# Minibinder substitutions against an Erysipelotrichaceae transposase

The target was a transposase from Erysipelotrichaceae.

Target sequence: MGKRKLYKADLIEMNERRKEGATLRELSKAYGVRKEIVKYHLRLMDLHGYAILRESNNRKYPKEIKEQAVKEVLEEKHSIGRTALKYGLPSKSMLSRWIVNYEENDGNLIEKRRGRPRKQIENTAEKGHKKIP

Starting binder: SEEDDEEDRRDNRMLRRIYARLMRLKADGNASPAEVRRARMRLRRFLAMMMARNREMMRIFGENDPEEEAEIEAYLQ

In silico complex, binder last:
């Protein structure tokens, strides 16, 4: 049981089993993911419906949306988890990355001289903890 | 709905503490660049640890992002 990649159909099945009385522990075991991950996706589907599952992991987010979400966490003191759910993000990790980028650039999510959201060792979708080259 | 899990509340409290310290140092005209840099690295390390705990979510929605993996590794070393 374990490291299988889960597809959107698996998430729907998970939610239906929850409605039939499956516990977070049972779902965690059945799908091989931690209970907190199960809970996040159940909440995501509760808040946004199954339509949210049509979003690609390669979904692009405008800079203004990313900044808004980051400011909700850092300035308005909303939690990372609830803010990620509000914006329909596939994970809290995505918002965490946006926060790192925002702070690294002193409140500016500008990528250096790249034409598209591709990550490179030199620059990126926002990333080295050390100076971005 | 309004029942945040305990892990989320703990993460939020820790983030608040770390970010508040960074902001105080940045606003302090006498804080050294080294102090600000350490506080910034503390924030980045905390967020990288959160990313590492949520790695399994990336499997659910698709492929792992190689740059995110590299960032996690760099901050957790």
């Amino acid at each position: 049981m374990g490291k299988r990649k889960l597809y959107k159909a698996d998430l729907i099945e998970m939610n239906e089993r929850r409605k039939e009385g499956a516990t977070l522990r049972e779902l965690s075991k059945a799908y091989g993911v931690r209970k907190e991950i199960v809970k996040y996706h159940l909440r995501l589907m509760d808040l946004h419906g199954y339509a949210i599952l049509r979003e690609s992991n390669n979904r692009k987010y405008p800079k203004e949306i990313k900044e808004q979400a980051v400011k909700e966490v850092l300035e308005e003191k909303h939690s990372i988890g609830r803010t990620a759910l509000k914006y329909g993000l596939p994970s809290k990790s995505m918002l965490s990355r946006w926060i790192v980028n925002y702070e690294e650039n002193d409140g500016n999510l500008i990528e250096k001289r790249r034409g598209r959201p591709r990550k490179q060792i030199e620059n990126t979708a926002e990333k080295g903890h050390k100076k971005i080259p | 709905s309004e029942e945040d899990d305990e892990e989320d509340r703990r993460d939020n409290r820790m983030l608040r503490r770390i970010y508040a310290r960074l902001m105080r140092l940045k606003a302090d005209g006498n804080a050294s660049p080294a102090e600000v840099r350490r506080a910034r690295m503390r924030l980045r390390r905390f967020l990288a640890m959160m990313m590492a705990r949520n790695r399994e979510m990336m499997r659910i929605f698709g492929e792992n992002d190689p740059e995110e993996e590299a960032e996690i590794e760099a901050y957790l070393q």

All structures and outcomes described here were computed, and none rests on a measured affinity.

## E7P/R16K/R53K

In the starting binder, E7 formed a salt bridge with target R34 near target E36, R16 lay against target K77, and R53 made a backbone hydrogen bond to target R34. The E7P/R16K/R53K mutant was predicted to bind more weakly, so the start remained the current lead. The mutant could not be placed reliably on the target. Proline may have disturbed the binder's first helix, but its effect could not be separated from that of the lysines.

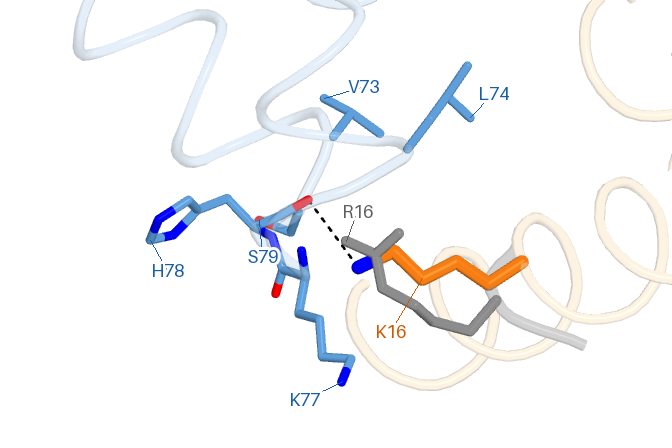
R16K is shown near target V73, L74, K77 and H78, with the old side chain gray, the new one orange and target residues blue. Each close-up shows one of several predicted models, with close polar atoms joined by dashes; only those that persist from model to model count as bonds in the text.

## I60L/F61Y/Y75F

Binder I60 touched target L6, L11, V33 and H41, while F61 touched target L11, H41, N57 and P90. Binder Y75 had no lasting partner. I60L/F61Y/Y75F left predicted binding about the same and was not kept. L60 retained only target L6, Y61 met target K8 and P90 and hydrogen-bonded to H41, and F75 stayed free. The new bond may have offset the reduced nonpolar contact.

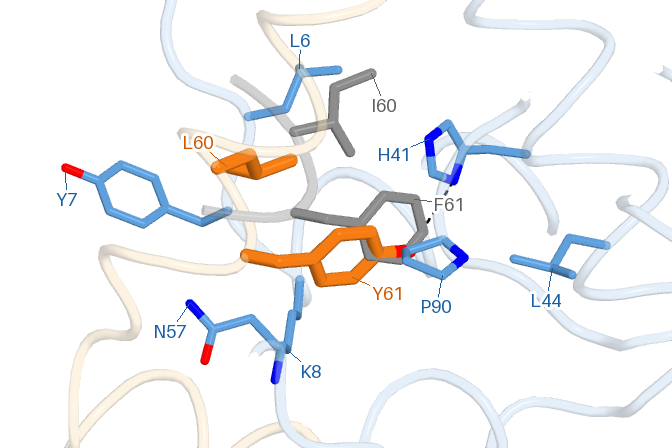
F61Y and I60L are shown with target L6, K8, H41 and P90.

## E67Y

E67Y put an aromatic ring at a position in the binder's third helix that did not consistently reach the target. Predicted binding was essentially unchanged, and the current lead stood. Y67 found no partner either. The binder shifted, losing links to target E104, R34 and H41, and the contacts did not explain why this cost so little.

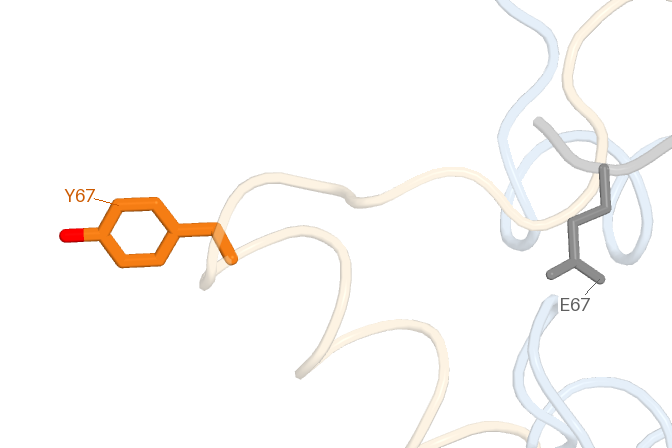
E67Y is shown with the old binder laid onto the new pose and no target residue near enough to draw.

## L43V/R44E/M57V

L43V/R44E/M57V altered the binder's second helix, where L43 touched target E103, R44 paired with target E104, and M57 lay among target I37, Y40, H41 and S91. The combination was predicted to impair binding and was dropped. No dependable bound structure emerged. Repulsion between the new glutamate and target E103 and E104 was a plausible cause, although R44E was never tried alone.

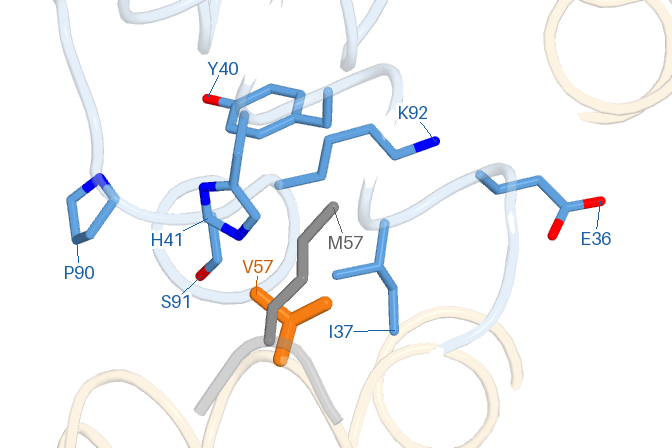
M57V is shown among target I37, Y40, H41 and S91.

## E63Q/E67F/A74L

Binder loop residue E63 only grazed target K5 and N57, and E67 and A74 in the third helix had no regular partners. E63Q/E67F/A74L was expected to bind about as well as the current lead and was not carried forward. Q63 settled against target N57, and binder N54 gained contact with target K92. Neither F67 nor L74 engaged the target, so their added nonpolar surface probably had little to offer.

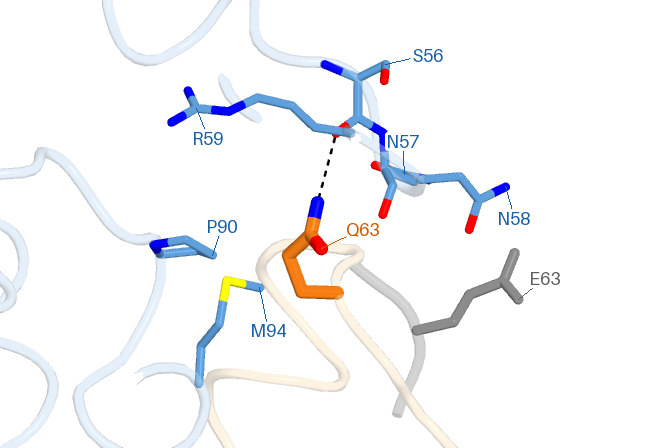
E63Q is shown near target N57, N58 and P90, with the old binder laid onto the new pose.

## M57A

M57A cut the second-helix methionine that touched target I37, Y40, H41 and S91 back to a methyl group. This mutant was predicted to bind more tightly and became the current lead. A57 kept only the contact with target I37, while binder E7 came to rest against target E36. A gain despite lost contacts suggested that methionine had crowded this part of the interface.

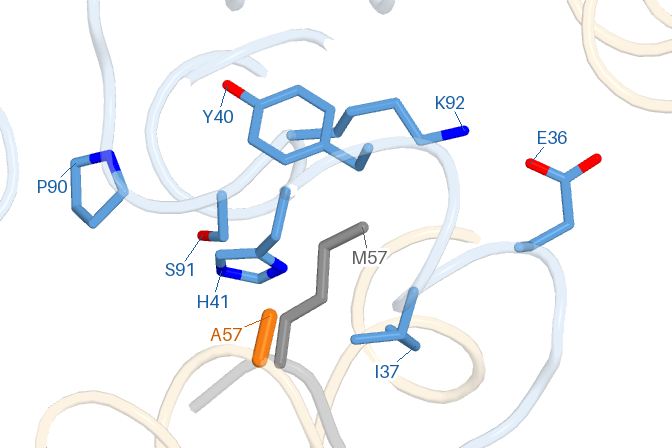
M57A is shown with target I37, Y40, H41 and S91.

## M51E

Binder M51, in the second helix, lay across target S93, S96 and R97 and made a backbone hydrogen bond to S93. M51E was a predicted loss, and methionine stayed. E51 formed a salt bridge with target R97 but no longer touched S96. The binder also moved, and its D8 lost a hydrogen bond to target S79. The new ion pair apparently did not repay the cost of putting a charge where methionine had fitted.

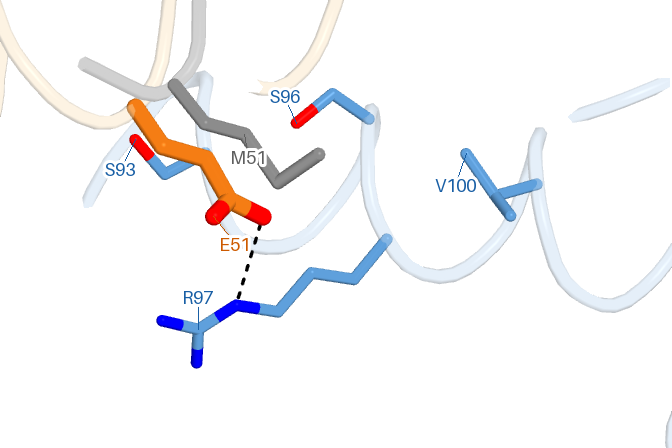
M51E is shown with target S93, S96, R97 and V100.

## R16K/M50E/F61L

In the current lead, R16 touched target K77, M50 covered target I80, and F61 met target H41, N57 and P90. R16K/M50E/F61L was expected to be a weaker binder and was set aside. K16 hydrogen-bonded to the backbone of target V73 and H78, but E50 only brushed target I80, and L61 touched just target L11. Binder E7 also lost its salt bridge to target R34. Poorer nonpolar contact at positions 50 and 61 was a likely contributor.

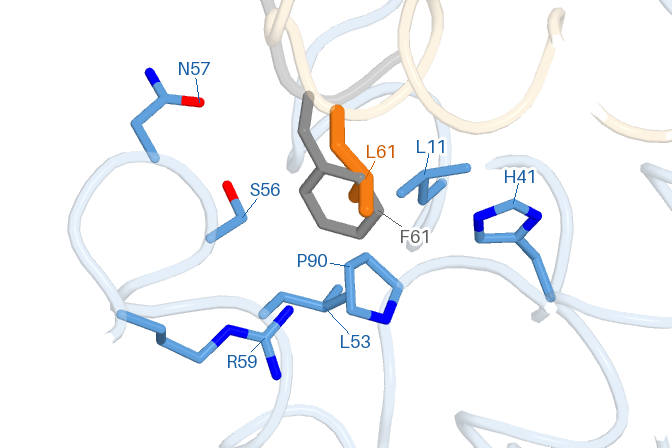
F61L is shown near target L11, H41, N57 and P90.

## K26E/L43V/E68R

K26E/L43V/E68R reversed two binder charges and shortened a leucine. K26 had paired with target E103, which L43 also touched, and E68 had paired with target R97. The mutant was predicted to bind more weakly and was not kept. In a shifted pose, E26 and V43 left target E103, and R68 instead met target A9 and formed a salt bridge with D10. Either reversal would have brought like charges together in the old pose, which may explain the move.

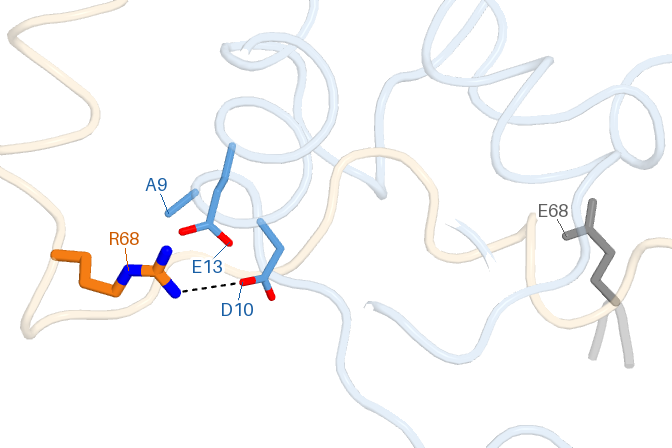
E68R is shown with target A9, D10 and E13, the old binder laid onto the new pose.

## E7H

Binder E7 had mixed surroundings, pairing with target R34 while lying against the like-charged target E36. E7H was predicted to impair binding, so glutamate was retained. H7 lost the salt bridge and made only faint contact with target E36. The attraction to target R34 seemed to be worth more than relief from the neighbouring acid.

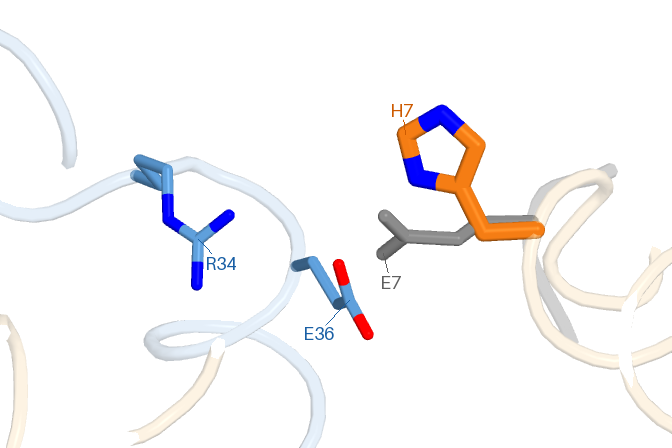
E7H is shown beside target R34 and E36.

## D5T

D5T removed a charge from the binder's N-terminal loop, where aspartate formed a salt bridge with target K39. The result was a predicted gain, and the mutant became the current lead. T5 still lay against target K39. Binder D4 took over from D8 in hydrogen-bonding to target S79, and binder N12 bonded to the backbone of target K77, while binder L22 left target E103. Threonine may have let the loop and the adjoining helix settle more favorably.

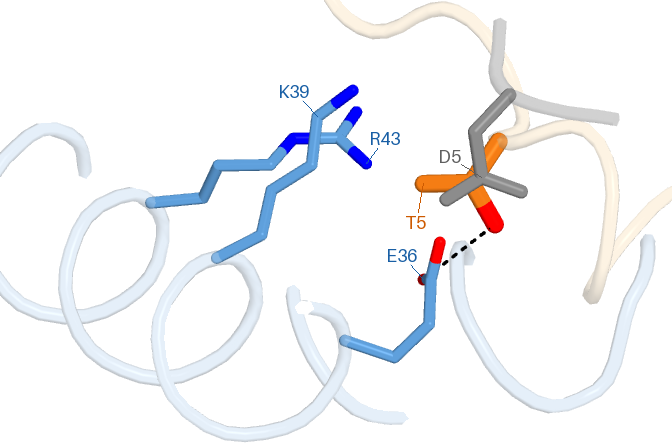
D5T is shown with target E36, K39 and R43.

## V36L

V36L enlarged a residue of the binder's second helix that had no persistent contact with the target. Weaker binding was predicted, and valine stayed. L36 did not engage the target either. Elsewhere, binder E67 and E68 gained bonds to target R97 and S93, while binder N12 and F61 lost their links to target K77 and L11. Any effect was presumably indirect, as the contacts gave no clear reason.

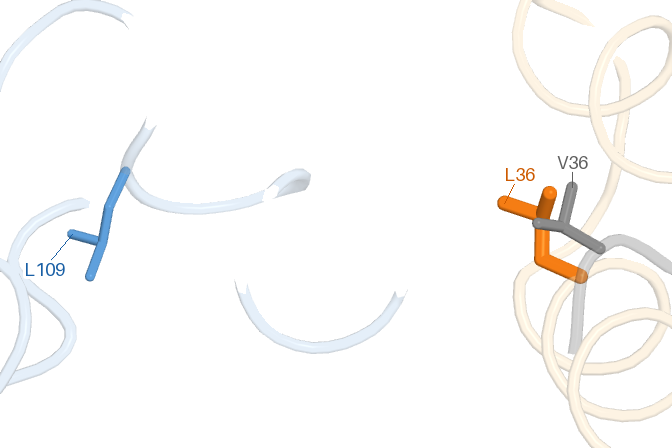
V36L is shown with target L109.

## R16M

In the current lead, first-helix R16 rested on target K77 and hydrogen-bonded to the backbone of target V73. The R16M mutant was expected to be a weaker binder and was discarded. M16 touched target V73, L74 and K77 but could not donate a hydrogen bond from its side chain. Carbonyl groups at the end of a helix often lack partners, which probably made arginine the better match.

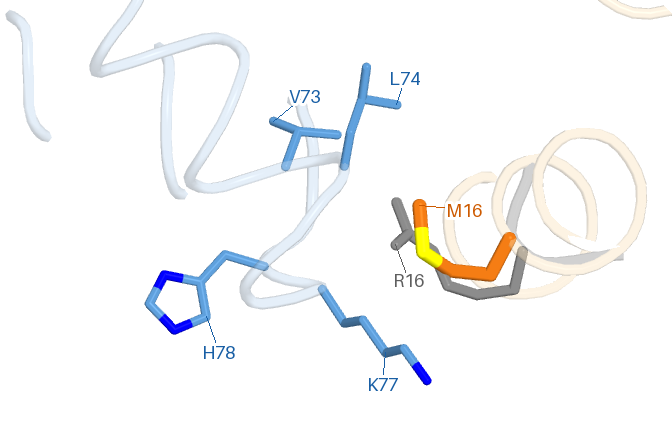
R16M is shown with target V73, L74, K77 and H78.

## A57Q/I60L/E68F

Binder A57 lightly touched target I37, H41, P90 and S91, I60 contacted target L6, and E68 paired with target R97. A57Q/I60L/E68F brought a predicted loss, leaving the current lead in place. Q57 reached target I37, Y40 and S91 and bonded to the backbone of K92. L60 touched target L6 and H41, and F68 lay on target R97 without the salt bridge. Renewed crowding at position 57 would fit the M57A result, but the other substitutions could also have contributed.

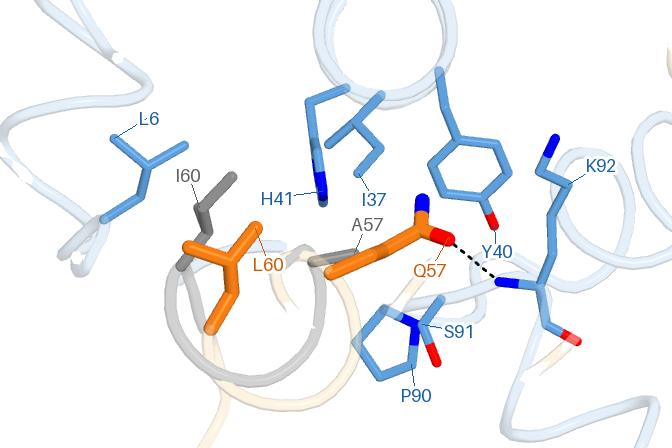
A57Q and I60L are shown with target L6, I37, Y40, H41, S91 and K92.

## M51Q

M51Q replaced the methionine spanning target S93, S96 and R97 with a neutral polar side chain of similar length. The substitution was predicted to impair binding and was not adopted. Q51 hydrogen-bonded to target S96 but left R97, and the binder shifted, rearranging the hydrogen bonds of its N12 and R16. Together with M51E, this suggested that the site preferred a nonpolar side chain to a polar one, charged or not.

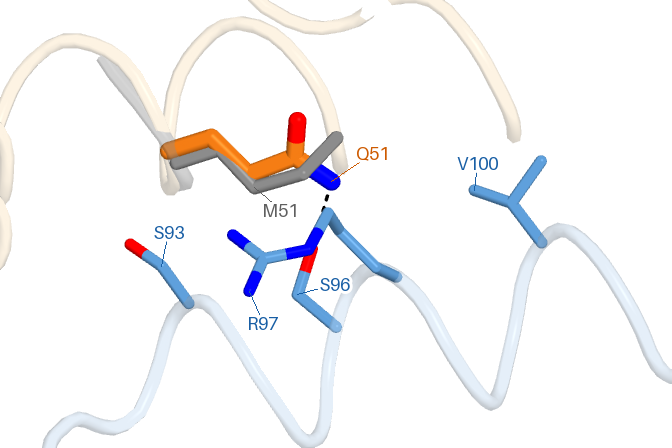
M51Q is shown with target S93, S96, R97 and V100.

## E56Q

Binder E56, in the second helix, lay against target I37 and had no salt bridge. With E56Q, the design was expected to be a stronger binder, and it became the current lead. Q56 touched target V33 and I37 and hydrogen-bonded to the backbone of target G32 and R34. Binder R40 also gained a salt bridge with target D106. An amide can donate hydrogen bonds as well as accept them, which likely suited this target loop better than a carboxylate did.

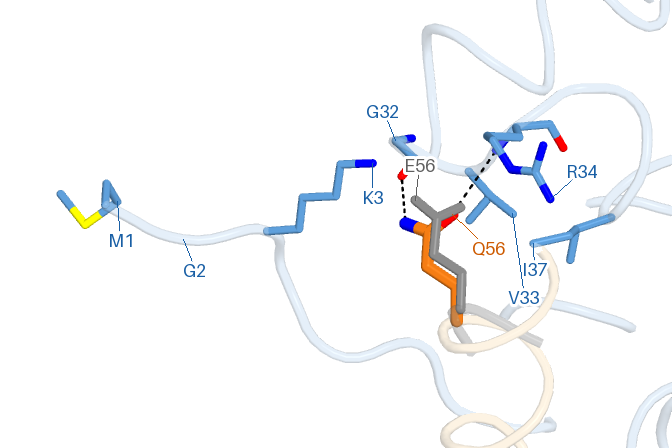
E56Q is shown near target G32, V33, R34 and I37.

## E7Y/L47F/R53V

Binder E7 lay against target E36, L47 sat on target S96, I99 and V100, and R53 made a backbone hydrogen bond to the like-charged target R34. E7Y/L47F/R53V was predicted to bind more weakly and was dropped. Y7 touched target E36 and K39, F47 additionally reached target I80, and V53 rested on target R34. The pose changed, however, and bonds to target K92, S93 and D106 were lost as others formed. The larger rings may have displaced the binder, though no single substitution could be blamed.

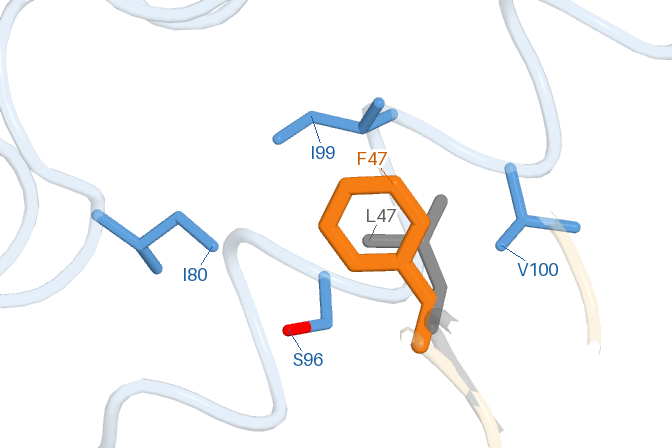
L47F is shown with target I80, S96, I99 and V100.

## D4K/Y19H/M58G

In the current lead, D4 hydrogen-bonded to target S79, Y19 touched target L74 and E103, and M58 touched target S93. D4K/Y19H/M58G was a predicted loss and was not carried forward. The binder moved, bringing K4 against target E36 and K39 and near the positive R43. H19 kept target L74 and bonded to E103, while G58 had no partner. Charge repulsion and a helix loosened by glycine were both possible causes.

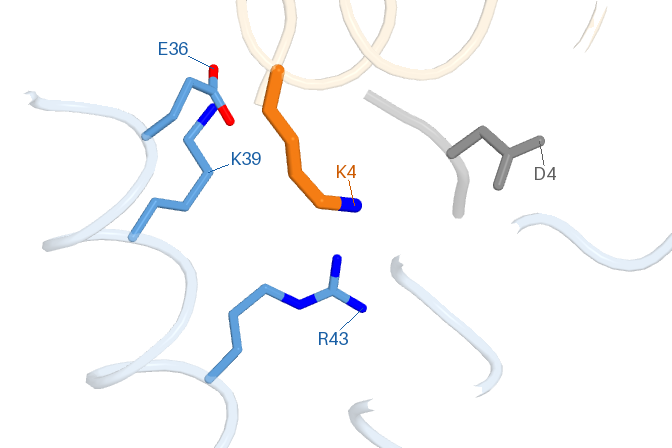
D4K is shown with target E36, K39 and R43, the old binder laid onto the new pose.

## F61M/E68M/E71L

Binder F61 lay among target K8, L11, H41, L53 and P90. In the third helix, E68 only skimmed target S93 and R97, while E71 formed a salt bridge with R97. F61M/E68M/E71L was predicted to improve binding and became the current lead. M61 kept target H41, L53 and P90, M68 remained peripheral, and L71 lay on target R97 and V100. Binder M51 also reached target V100, although binder K26 and R40 each lost a salt bridge and Q56 lost its bond to target G32. Better nonpolar cover of target V100 may have helped, but the gain belonged to the three substitutions together.

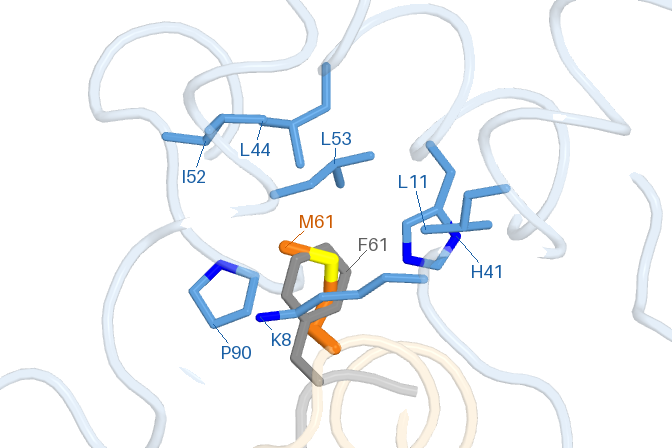
F61M is shown with target K8, L11, H41, L53 and P90.

## D5T/E56Q/M57A/F61M/E68M/E71L

The best design overall carried these six substitutions. It had a confidently modelled interface and was predicted to bind far more tightly than the start.

Final binder: SEEDTEEDRRDNRMLRRIYARLMRLKADGNASPAEVRRARMRLRRFLAMMMARNRQAMRIMGENDPEMEALIEAYLQ

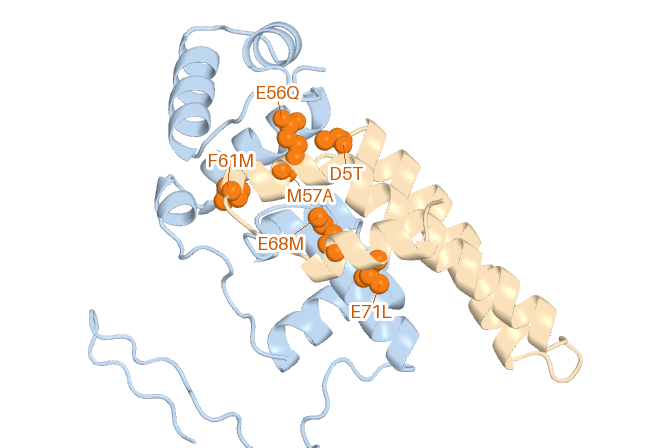
The whole final complex is shown with the target pale blue, the binder pale orange and the side chains that differ from the start as orange spheres.

The predictions favored a largely nonpolar face on the binder's second helix. L47, M50 and M51 covered target I80 and the helix from S93 to V100, joined by L71 from the third helix. Binder M58, I60 and M61 met the target surface around L6, L11, H41, L53 and P90. Single substitutions gave the clearest preferences: methionine over polar residues at 51, a small alanine over methionine at 57, and an amide over an acid at 56.

Around that face, the predictions favored threonine at binder position 5, glutamate at 7 near target R34, and arginine at 16 to bond with the backbone of target V73. Complementary charges lined the final interface, with binder R40 and R44 facing target E103 and E104, and binder D65 and E67 facing target R97.

The predictions argued against polar residues at 51, bulk at 57, removing the hydrogen-bond donor at 16 and enlarging V36. On evidence from combined substitutions only, they also discouraged proline or glycine in the contacting helices, an acid at 50, and charge reversals at binder positions 4, 26, 44 and 68.